Mutations in a minibinder against a bacterial DUF4440 domain-containing protein

The target is a bacterial DUF4440 domain-containing protein.

Target sequence: MSNTIFQQACDEIHHVHDLIFKTFTVPGAEGQAALSELLTHFTPEFSMTGISGAVIDLAAVTAMFTRIQGQRQGAPIETAEYQCVSLTENTISVRYQETQHFAGSTTARRSLVILRREENGKWRWHYLHETPLSA

Starting binder sequence: QPMSPKAKELVAKFNNDSAYWGPEEWEEHAKEFREVAKESPEMERIYRQFLRFYREEKAKWEAQQ

Here is the predicted structure of the unmutated complex.
């Protein structure tokens, strides 16, 4: 089956958040395998501006995921409201909403991701910008 | 001005892990952020952003009692 570039990007975003959820919540070999796969979805140059307003790089994100791997509980991360913001030959920028549920509370972020397509056709996360949403 | 390893860790946790924090985690990390805030004006601004979130979370917990 063929998918549009936009649909491929939405699938990538959803898949990466599934890997993030498994990395946070699944202990042992299965969760460690999810972390290993998750880390293959970023360009070496990946950076992000999170809700703190600070820019952090792939090394910092990797260290955080590694330290907390398998230690959390909660519902799967929901992603929705995907919008293509920009599309070029080998990149797509998508705005979306990420929602997390914990202890009866909900947090949400409106995010922009820039995905780059590698020569092998795989999409990689190059940049992520997150804006917190009030409940 | 590079962040110290401790500051980087706190920022990454706030950015990416804070949705999983209960009251004790927020209070513990507030103490840690207060210390790293001393490292630079940039870290002080990040700490002020963190405090805005902490106040909002605290208000939610207090309203639920």
């Amino acid at each position: 089956m063929s998918n549009t570039i936009f649909q491929q990007a939405c699938d990538e975003i959803h898949h990466v958040h599934d890997l993030i959820f498994k990395t946070f919540t699944v202990p042992g070999a299965e969760g460690q395998a999810a972390l290993s796969e998750l880390l293959t979805h970023f360009t070496p140059e990946f950076s992000m501006t999170g809700i703190s307003g600070a820019v952090i790089d792939l090394a910092a994100v990797t260290a955080m995921f590694t330290r907390i791997q398998g230690q959390r509980q909660g519902a799967p991360i929901e992603t929705a409201e995907y919008q293509c913001v920009s599309l070029t030959e080998n990149t797509i920028s998508v705005r979306y909403q990420e929602t997390q549920h914990f202890a009866g509370s909900t947090t949400a972020r409106r995010s922009l991701v820039i995905l780059r397509r590698e020569e092998n056709g795989k999409w990689r996360w190059h940049y992520l910008h997150e804006t917190p949403l009030s409940a | 001005q590079p962040m110290s390893p401790k500051a980087k860790e706190l920022v990454a946790k706030f950015n990416n892990d804070s949705a999983y924090w209960g009251p004790e985690e927020w209070e513990e990390h507030a103490k840690e952020f207060r210390e790293v805030a001393k490292e630079s004006p940039e870290m002080e601004r990040i700490y002020r952003q963190f405090l805005r979130f902490y106040r909002e979370e605290k208000a939610k917990w207090e309203a639920q009692q």

All structures and effects on binding described here are computed, and none has been tested by experiment.

1. What happens on changing tyrosine 20 to arginine, in the loop after the binder's first helix? Prediction: Predicted affinity is much lower. Tyr20 rests against target Phe24, Arg72 and Gln73, whereas the variant has no reliable bound model. A positive charge probably sits poorly beside the target's arginine and nonpolar ring.

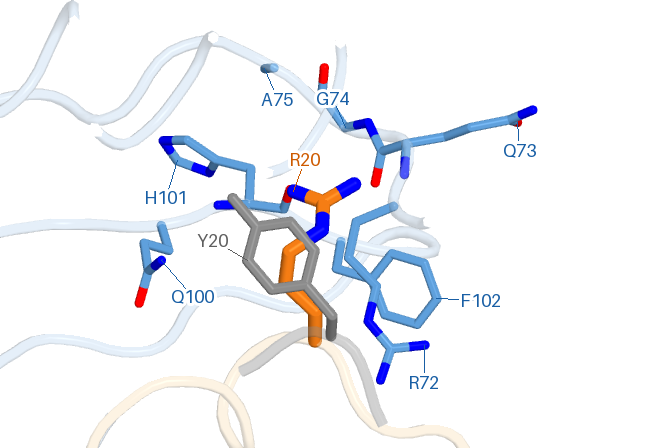
Tyrosine 20 (gray) to arginine (orange), overlaid on the parent pose, with target residues including Arg72, Gln73 and Phe102 in blue. The close-ups each come from a single predicted structure, whose polar contacts are dashed; the text follows the consensus of the predictions, so the two can differ.

2. How does alanine 19 to lysine, in the same loop, fare? Prediction: It is expected to hurt badly. Ala19 touches target Gln100, and with lysine the binder cannot be placed with confidence. The site may lack room for a long, charged side chain.

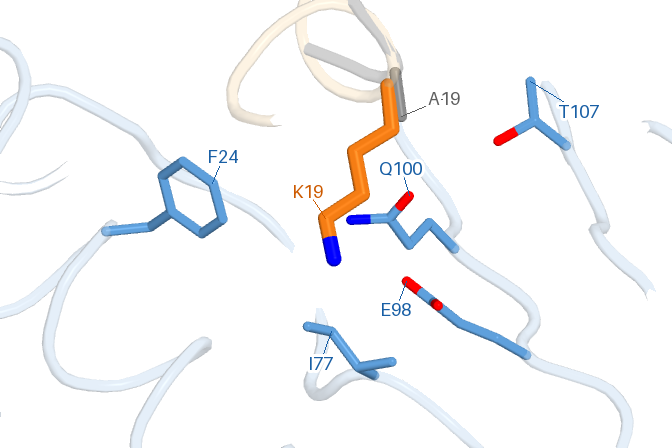
Alanine 19 to lysine, overlaid on the parent pose near target Glu98, Gln100 and Thr107.

3. What does asparagine 15 to glycine do in the binder's first helix? Prediction: The mutation is predicted to be severely damaging. Asn15 lies against target Gly50 and hydrogen-bonds to the backbone and side chain of Ser52, while its own backbone bonds to target Arg109. Glycine gives no dependable complex, plausibly because it removes the bonding side chain and loosens the helix.

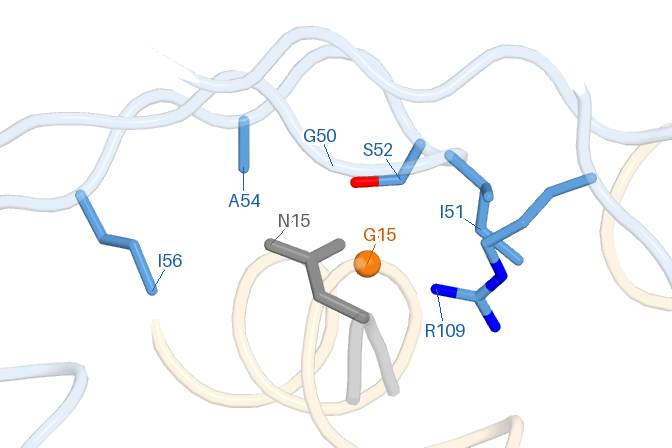
Asparagine 15 to glycine, beside target Gly50, Ser52 and Arg109.

4. What about its neighbor, phenylalanine 14 to lysine? Prediction: Modeled affinity is far lower. The ring covers target Ile51 and Ser52, and the lysine variant finds no convincing position. A charged side chain is presumably a poor partner for isoleucine.

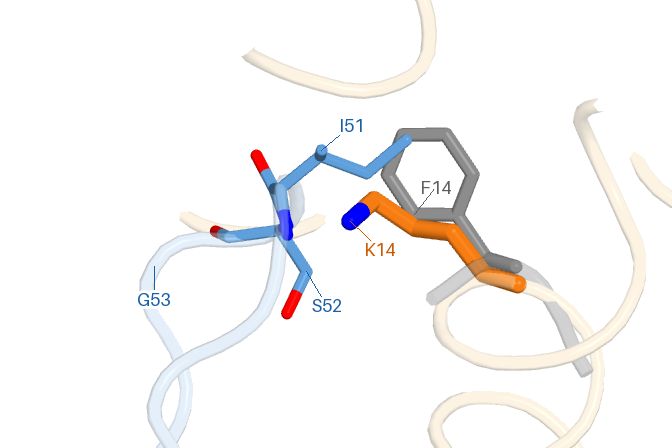
Phenylalanine 14 to lysine, overlaid on the parent pose by target Ile51 and Ser52.

5. How does the binder respond to asparagine 15 to methionine? Prediction: This is expected to hurt greatly, and the bound arrangement becomes uncertain. Methionine cannot reproduce the amide's hydrogen bonds to target Ser52, which suggests that filling the space is not enough.

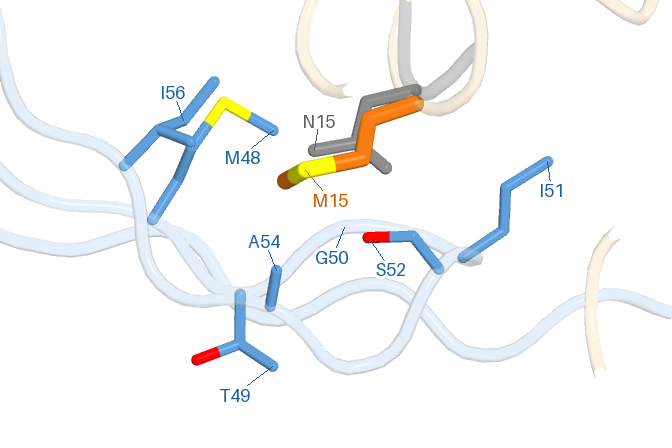
Asparagine 15 to methionine, overlaid on the parent pose near target Met48, Gly50 and Ser52.

6. What follows from valine 11 to arginine, in the first helix? Prediction: Predicted affinity is sharply lower. Val11 only grazes target Ser52, Ala54 and Ile56, yet arginine leaves no trustworthy complex. A large charged group may not fit against this mostly nonpolar patch.

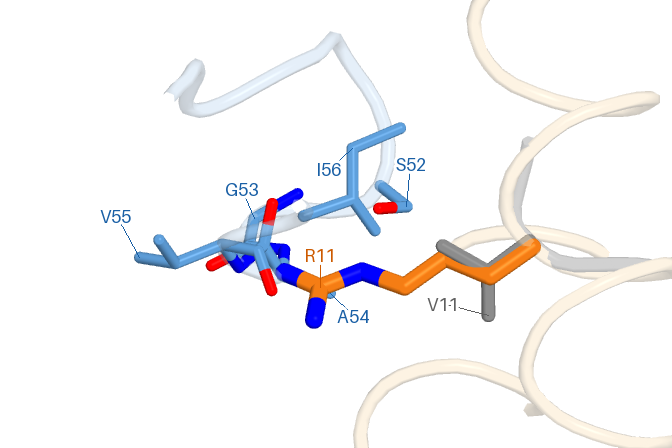
Valine 11 to arginine, overlaid on the parent pose near target Ser52, Ala54 and Ile56.

7. What is the effect of aspartate 17 to serine, at the end of that helix? Prediction: It is predicted to be tolerated, with no clear gain, so the parent sequence stays. Serine keeps the contact with target Phe24 but loses the salt bridge to Arg72. Binder Ile46 also leaves target Ala54, while binder Tyr20 gains target Phe21, Thr25 and Gly74, perhaps offsetting the losses.

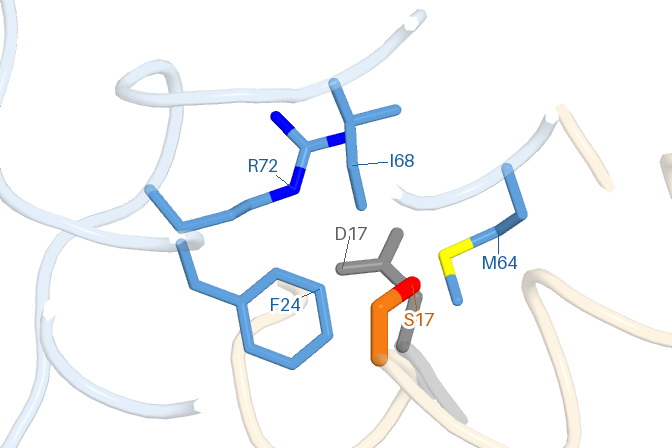
Aspartate 17 to serine, beside target Phe24 and Arg72.

8. How does phenylalanine 14 to valine fare? Prediction: Expected affinity is much lower, with no well-defined binding mode. Valine is nonpolar but probably too short to cover target Ile51 and Ser52 as the ring does, and it is less suited to a helix.

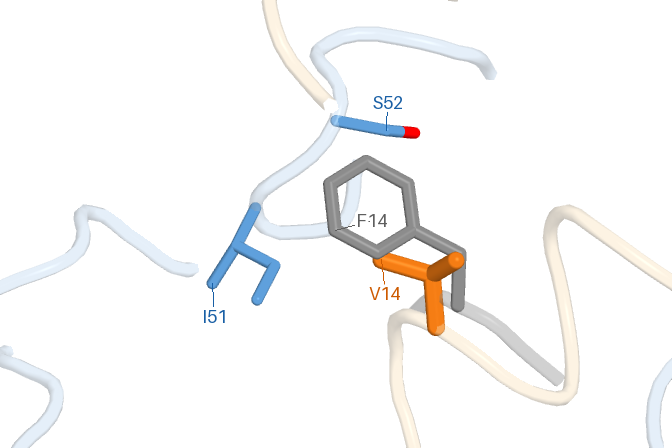
Phenylalanine 14 to valine, beside target Ile51 and Ser52.

9. What does alanine 19 to proline do in the loop? Prediction: It is predicted to be advantageous, and the variant becomes the parent sequence. Proline retains the contact with target Gln100 and adds one with Arg109. Its compact ring may fill the site and steady the loop without lysine's length or charge.

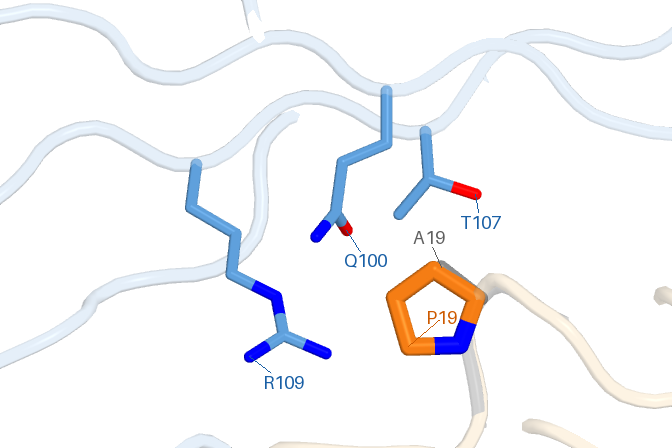
Alanine 19 to proline, beside target Gln100, Thr107 and Arg109.

10. With Pro19 in the binder, what comes of tyrosine 20 to arginine? Prediction: Predicted affinity is again far lower. Tyrosine's fit against target Phe24, Arg72 and Gln73 gives way to an unreliable model. The suspected repulsion from Arg72 would apply with either residue at binder position 19.

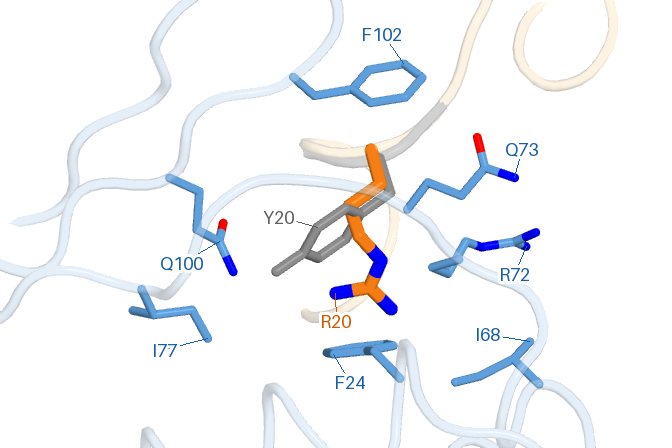
Tyrosine 20 to arginine, overlaid on the parent pose near target Phe24, Arg72 and Gln73.

11. What about asparagine 15 to phenylalanine, in the first helix? Prediction: It is predicted to be highly damaging, and no credible complex emerges. The ring cannot replace the hydrogen bonds to target Ser52 and likely crowds the backbone around Gly50.

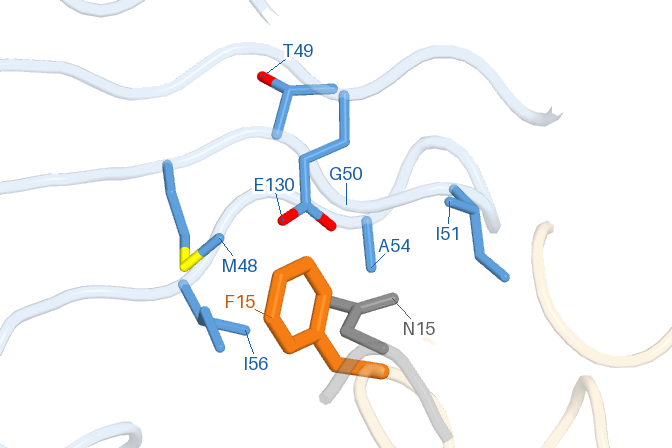
Asparagine 15 to phenylalanine, near target Met48, Gly50 and Ile51.

12. How does asparagine 15 to tyrosine compare with the parent sequence? Prediction: Computed affinity is much lower, and the binder's placement is unresolved. Tyrosine can form hydrogen bonds, but its hydroxyl probably lies too far out to meet target Ser52 as asparagine does.

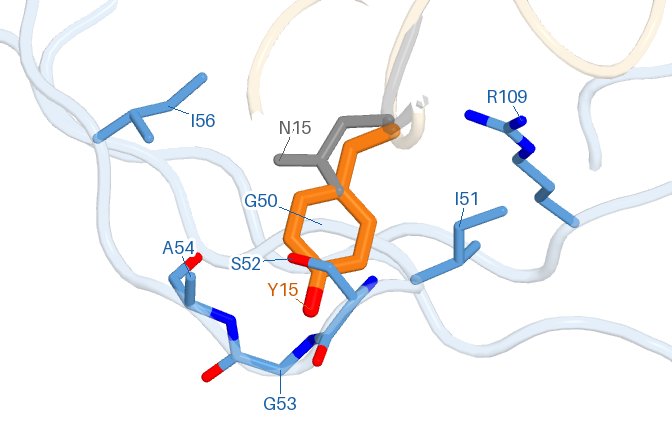
Asparagine 15 to tyrosine, overlaid on the parent pose near target Gly50, Ser52 and Ile56.

13. What follows from asparagine 15 to aspartate? Prediction: Predicted affinity is higher, and Asp15 joins Pro19 in the parent sequence. Aspartate preserves the contacts with target Gly50, Ser52 and Arg109 and adds a hydrogen bond to the backbone of Ile51, although binder Pro19 loses touch with target Arg109. A carboxylate of nearly the amide's size seems better suited to accepting bonds from this target loop's backbone NH groups.

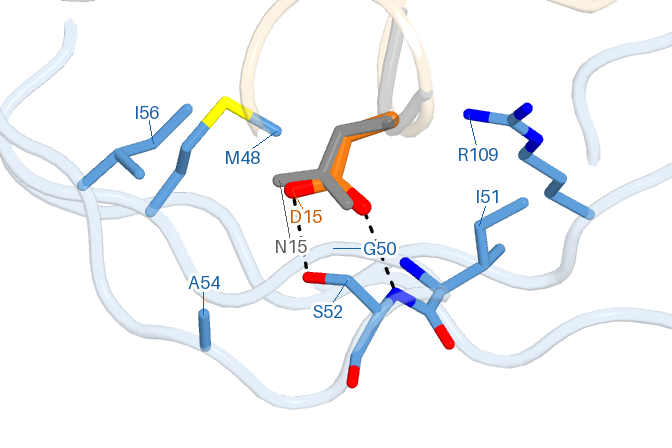
Asparagine 15 to aspartate, beside target Gly50, Ile51, Ser52 and Arg109.

14. What does alanine 12 to tryptophan do in the first helix? Prediction: It is expected to hurt severely. Alanine touches target Met64, and tryptophan also reaches Phe24, Ile56, Phe65 and Ile68. Among other shifts, binder Glu9 loses its packing against target Arg67, and binder Asn16 leaves target Met48. The bulky ring may displace the helix, at a cost the new contacts do not repay.

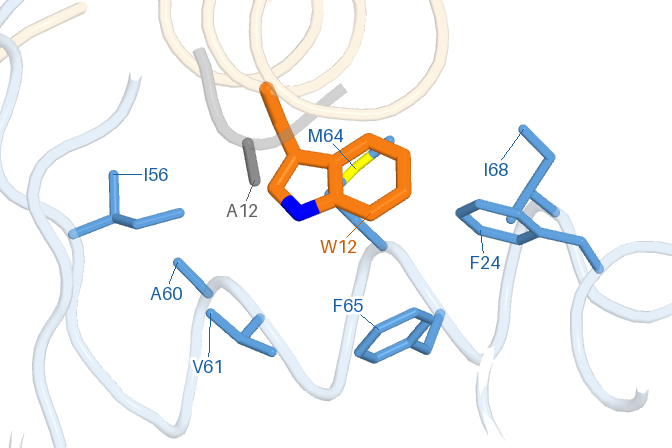
Alanine 12 to tryptophan, among target Phe24, Ile56, Met64, Phe65 and Ile68.

15. How does tyrosine 20 to methionine fare in the loop? Prediction: Predicted affinity is about the same, and the parent sequence keeps tyrosine. Methionine still meets target Phe24 and Arg72, though not Gln73. A sizable uncharged side chain appears sufficient, even without an aromatic ring.

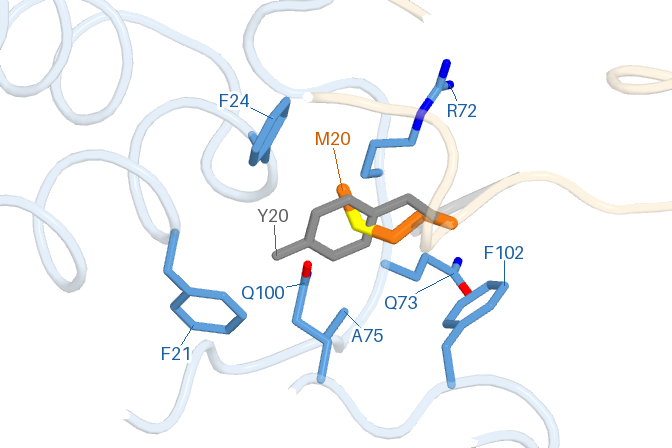
Tyrosine 20 to methionine, beside target Phe24, Arg72 and Gln73.

16. What is the effect of glycine 22 to isoleucine, further along the loop? Prediction: The mutation is predicted to be neutral and is not kept. Isoleucine settles against target Phe102, which glycine hardly reaches. Binder Glu25 gains a salt bridge to target Arg72, and binder Tyr20 trades target Gln73 for Gln100 and Phe102. These contacts do not explain the lack of benefit.

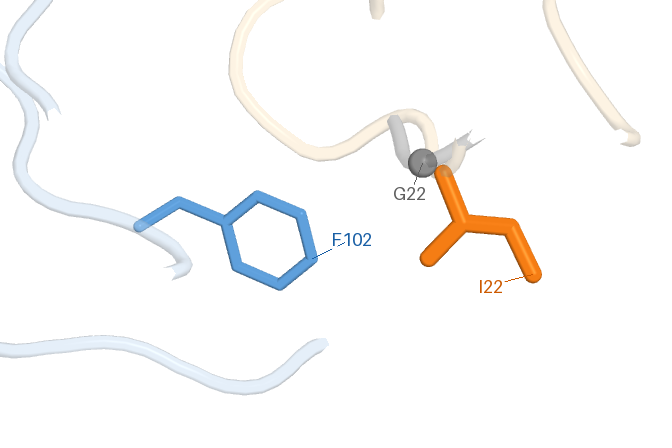
Glycine 22 to isoleucine, beside target Phe102.

17. What comes of alanine 12 to leucine? Prediction: Modeled affinity is lower. Leucine meets target Ile56 and Ala60 in place of Met64. Despite some gains elsewhere, binder Glu9, Asn16 and Asp17 lose their packing against target Arg67, Met48 and Phe24, respectively. As with tryptophan, added bulk may keep the helix from seating closely.

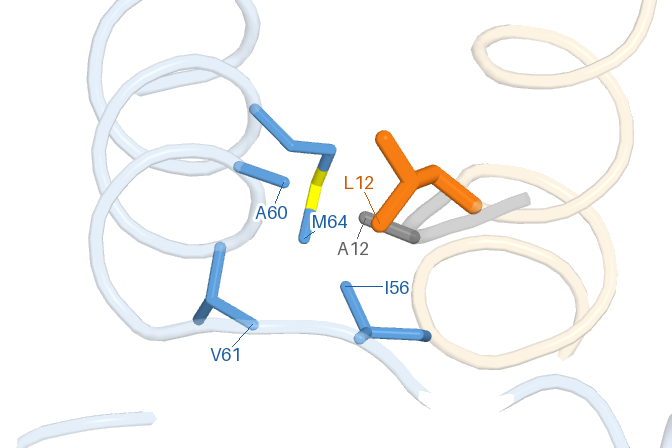
Alanine 12 to leucine, near target Ile56, Ala60 and Met64.

18. What does glutamine 49 to leucine do in the binder's third helix? Prediction: It is predicted to be tolerated without clear advantage, so glutamine stays. Leucine remains against target Ser52 but gives up the hydrogen bond to the Ile51 backbone. New contacts, including a bond from binder Arg45 to the backbone of target Ser52, may compensate.

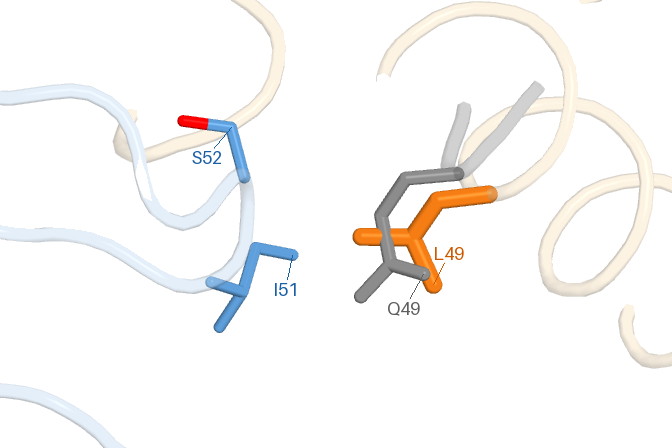
Glutamine 49 to leucine, beside target Ile51 and Ser52.

19. How does the binder respond to aspartate 15 to arginine? Prediction: Predicted affinity is far lower. Aspartate hydrogen-bonds to target Ile51 and Ser52, whereas arginine yields no reliable bound structure. A long, positive hydrogen-bond donor probably cannot stand in for a short acceptor, especially near target Arg109.

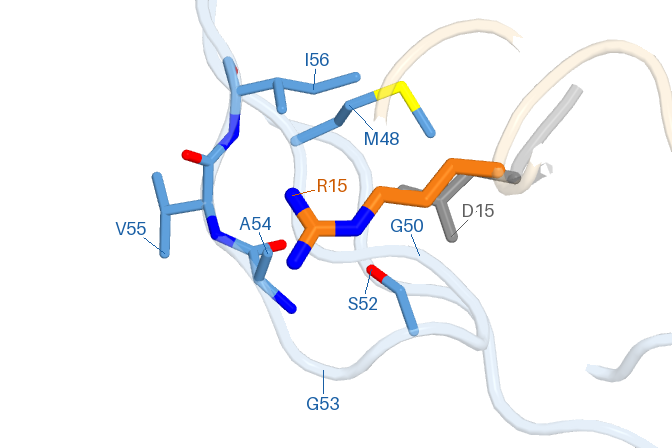
Aspartate 15 to arginine, overlaid on the parent pose near target Gly50, Ser52 and Ile56.

The best design combines alanine 19 to proline with asparagine 15 to aspartate. Its interface is modeled with confidence, and its predicted affinity is much higher than that of the starting binder.

Final binder sequence: QPMSPKAKELVAKFDNDSPYWGPEEWEEHAKEFREVAKESPEMERIYRQFLRFYREEKAKWEAQQ

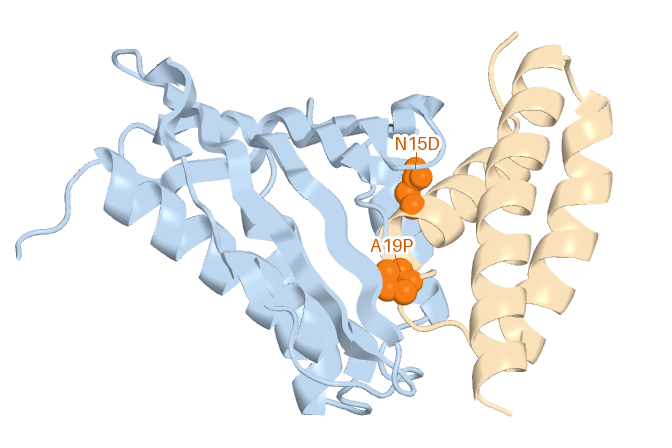
The final complex, with the target pale blue, the binder pale orange, and binder Asp15 and Pro19 as orange spheres.

Against this target, the predictions favor a short hydrogen-bond acceptor at binder position 15, preferably aspartate, facing target Gly50 to Ser52. They also favor phenylalanine at 14 over target Ile51, a small alanine at 12 against target Met64, a compact proline at 19 by target Gln100 and Thr107, and a sizable uncharged residue, tyrosine or methionine, at 20 against target Phe24 and Arg72. Binder Glu9, Lys13, Asn16 and Phe53 also line the modeled interface, but no variant tests them.

Binder positions 17, 22 and 49 each accept the substitution tried, without predicted gain. The predictions disfavor the long, positive side chains tried at 11, 14, 15, 19 and 20, extra bulk at 12, valine at 14, and glycine or any large residue at 15. A close fit of size and chemistry appears to matter more here than simply adding contacts.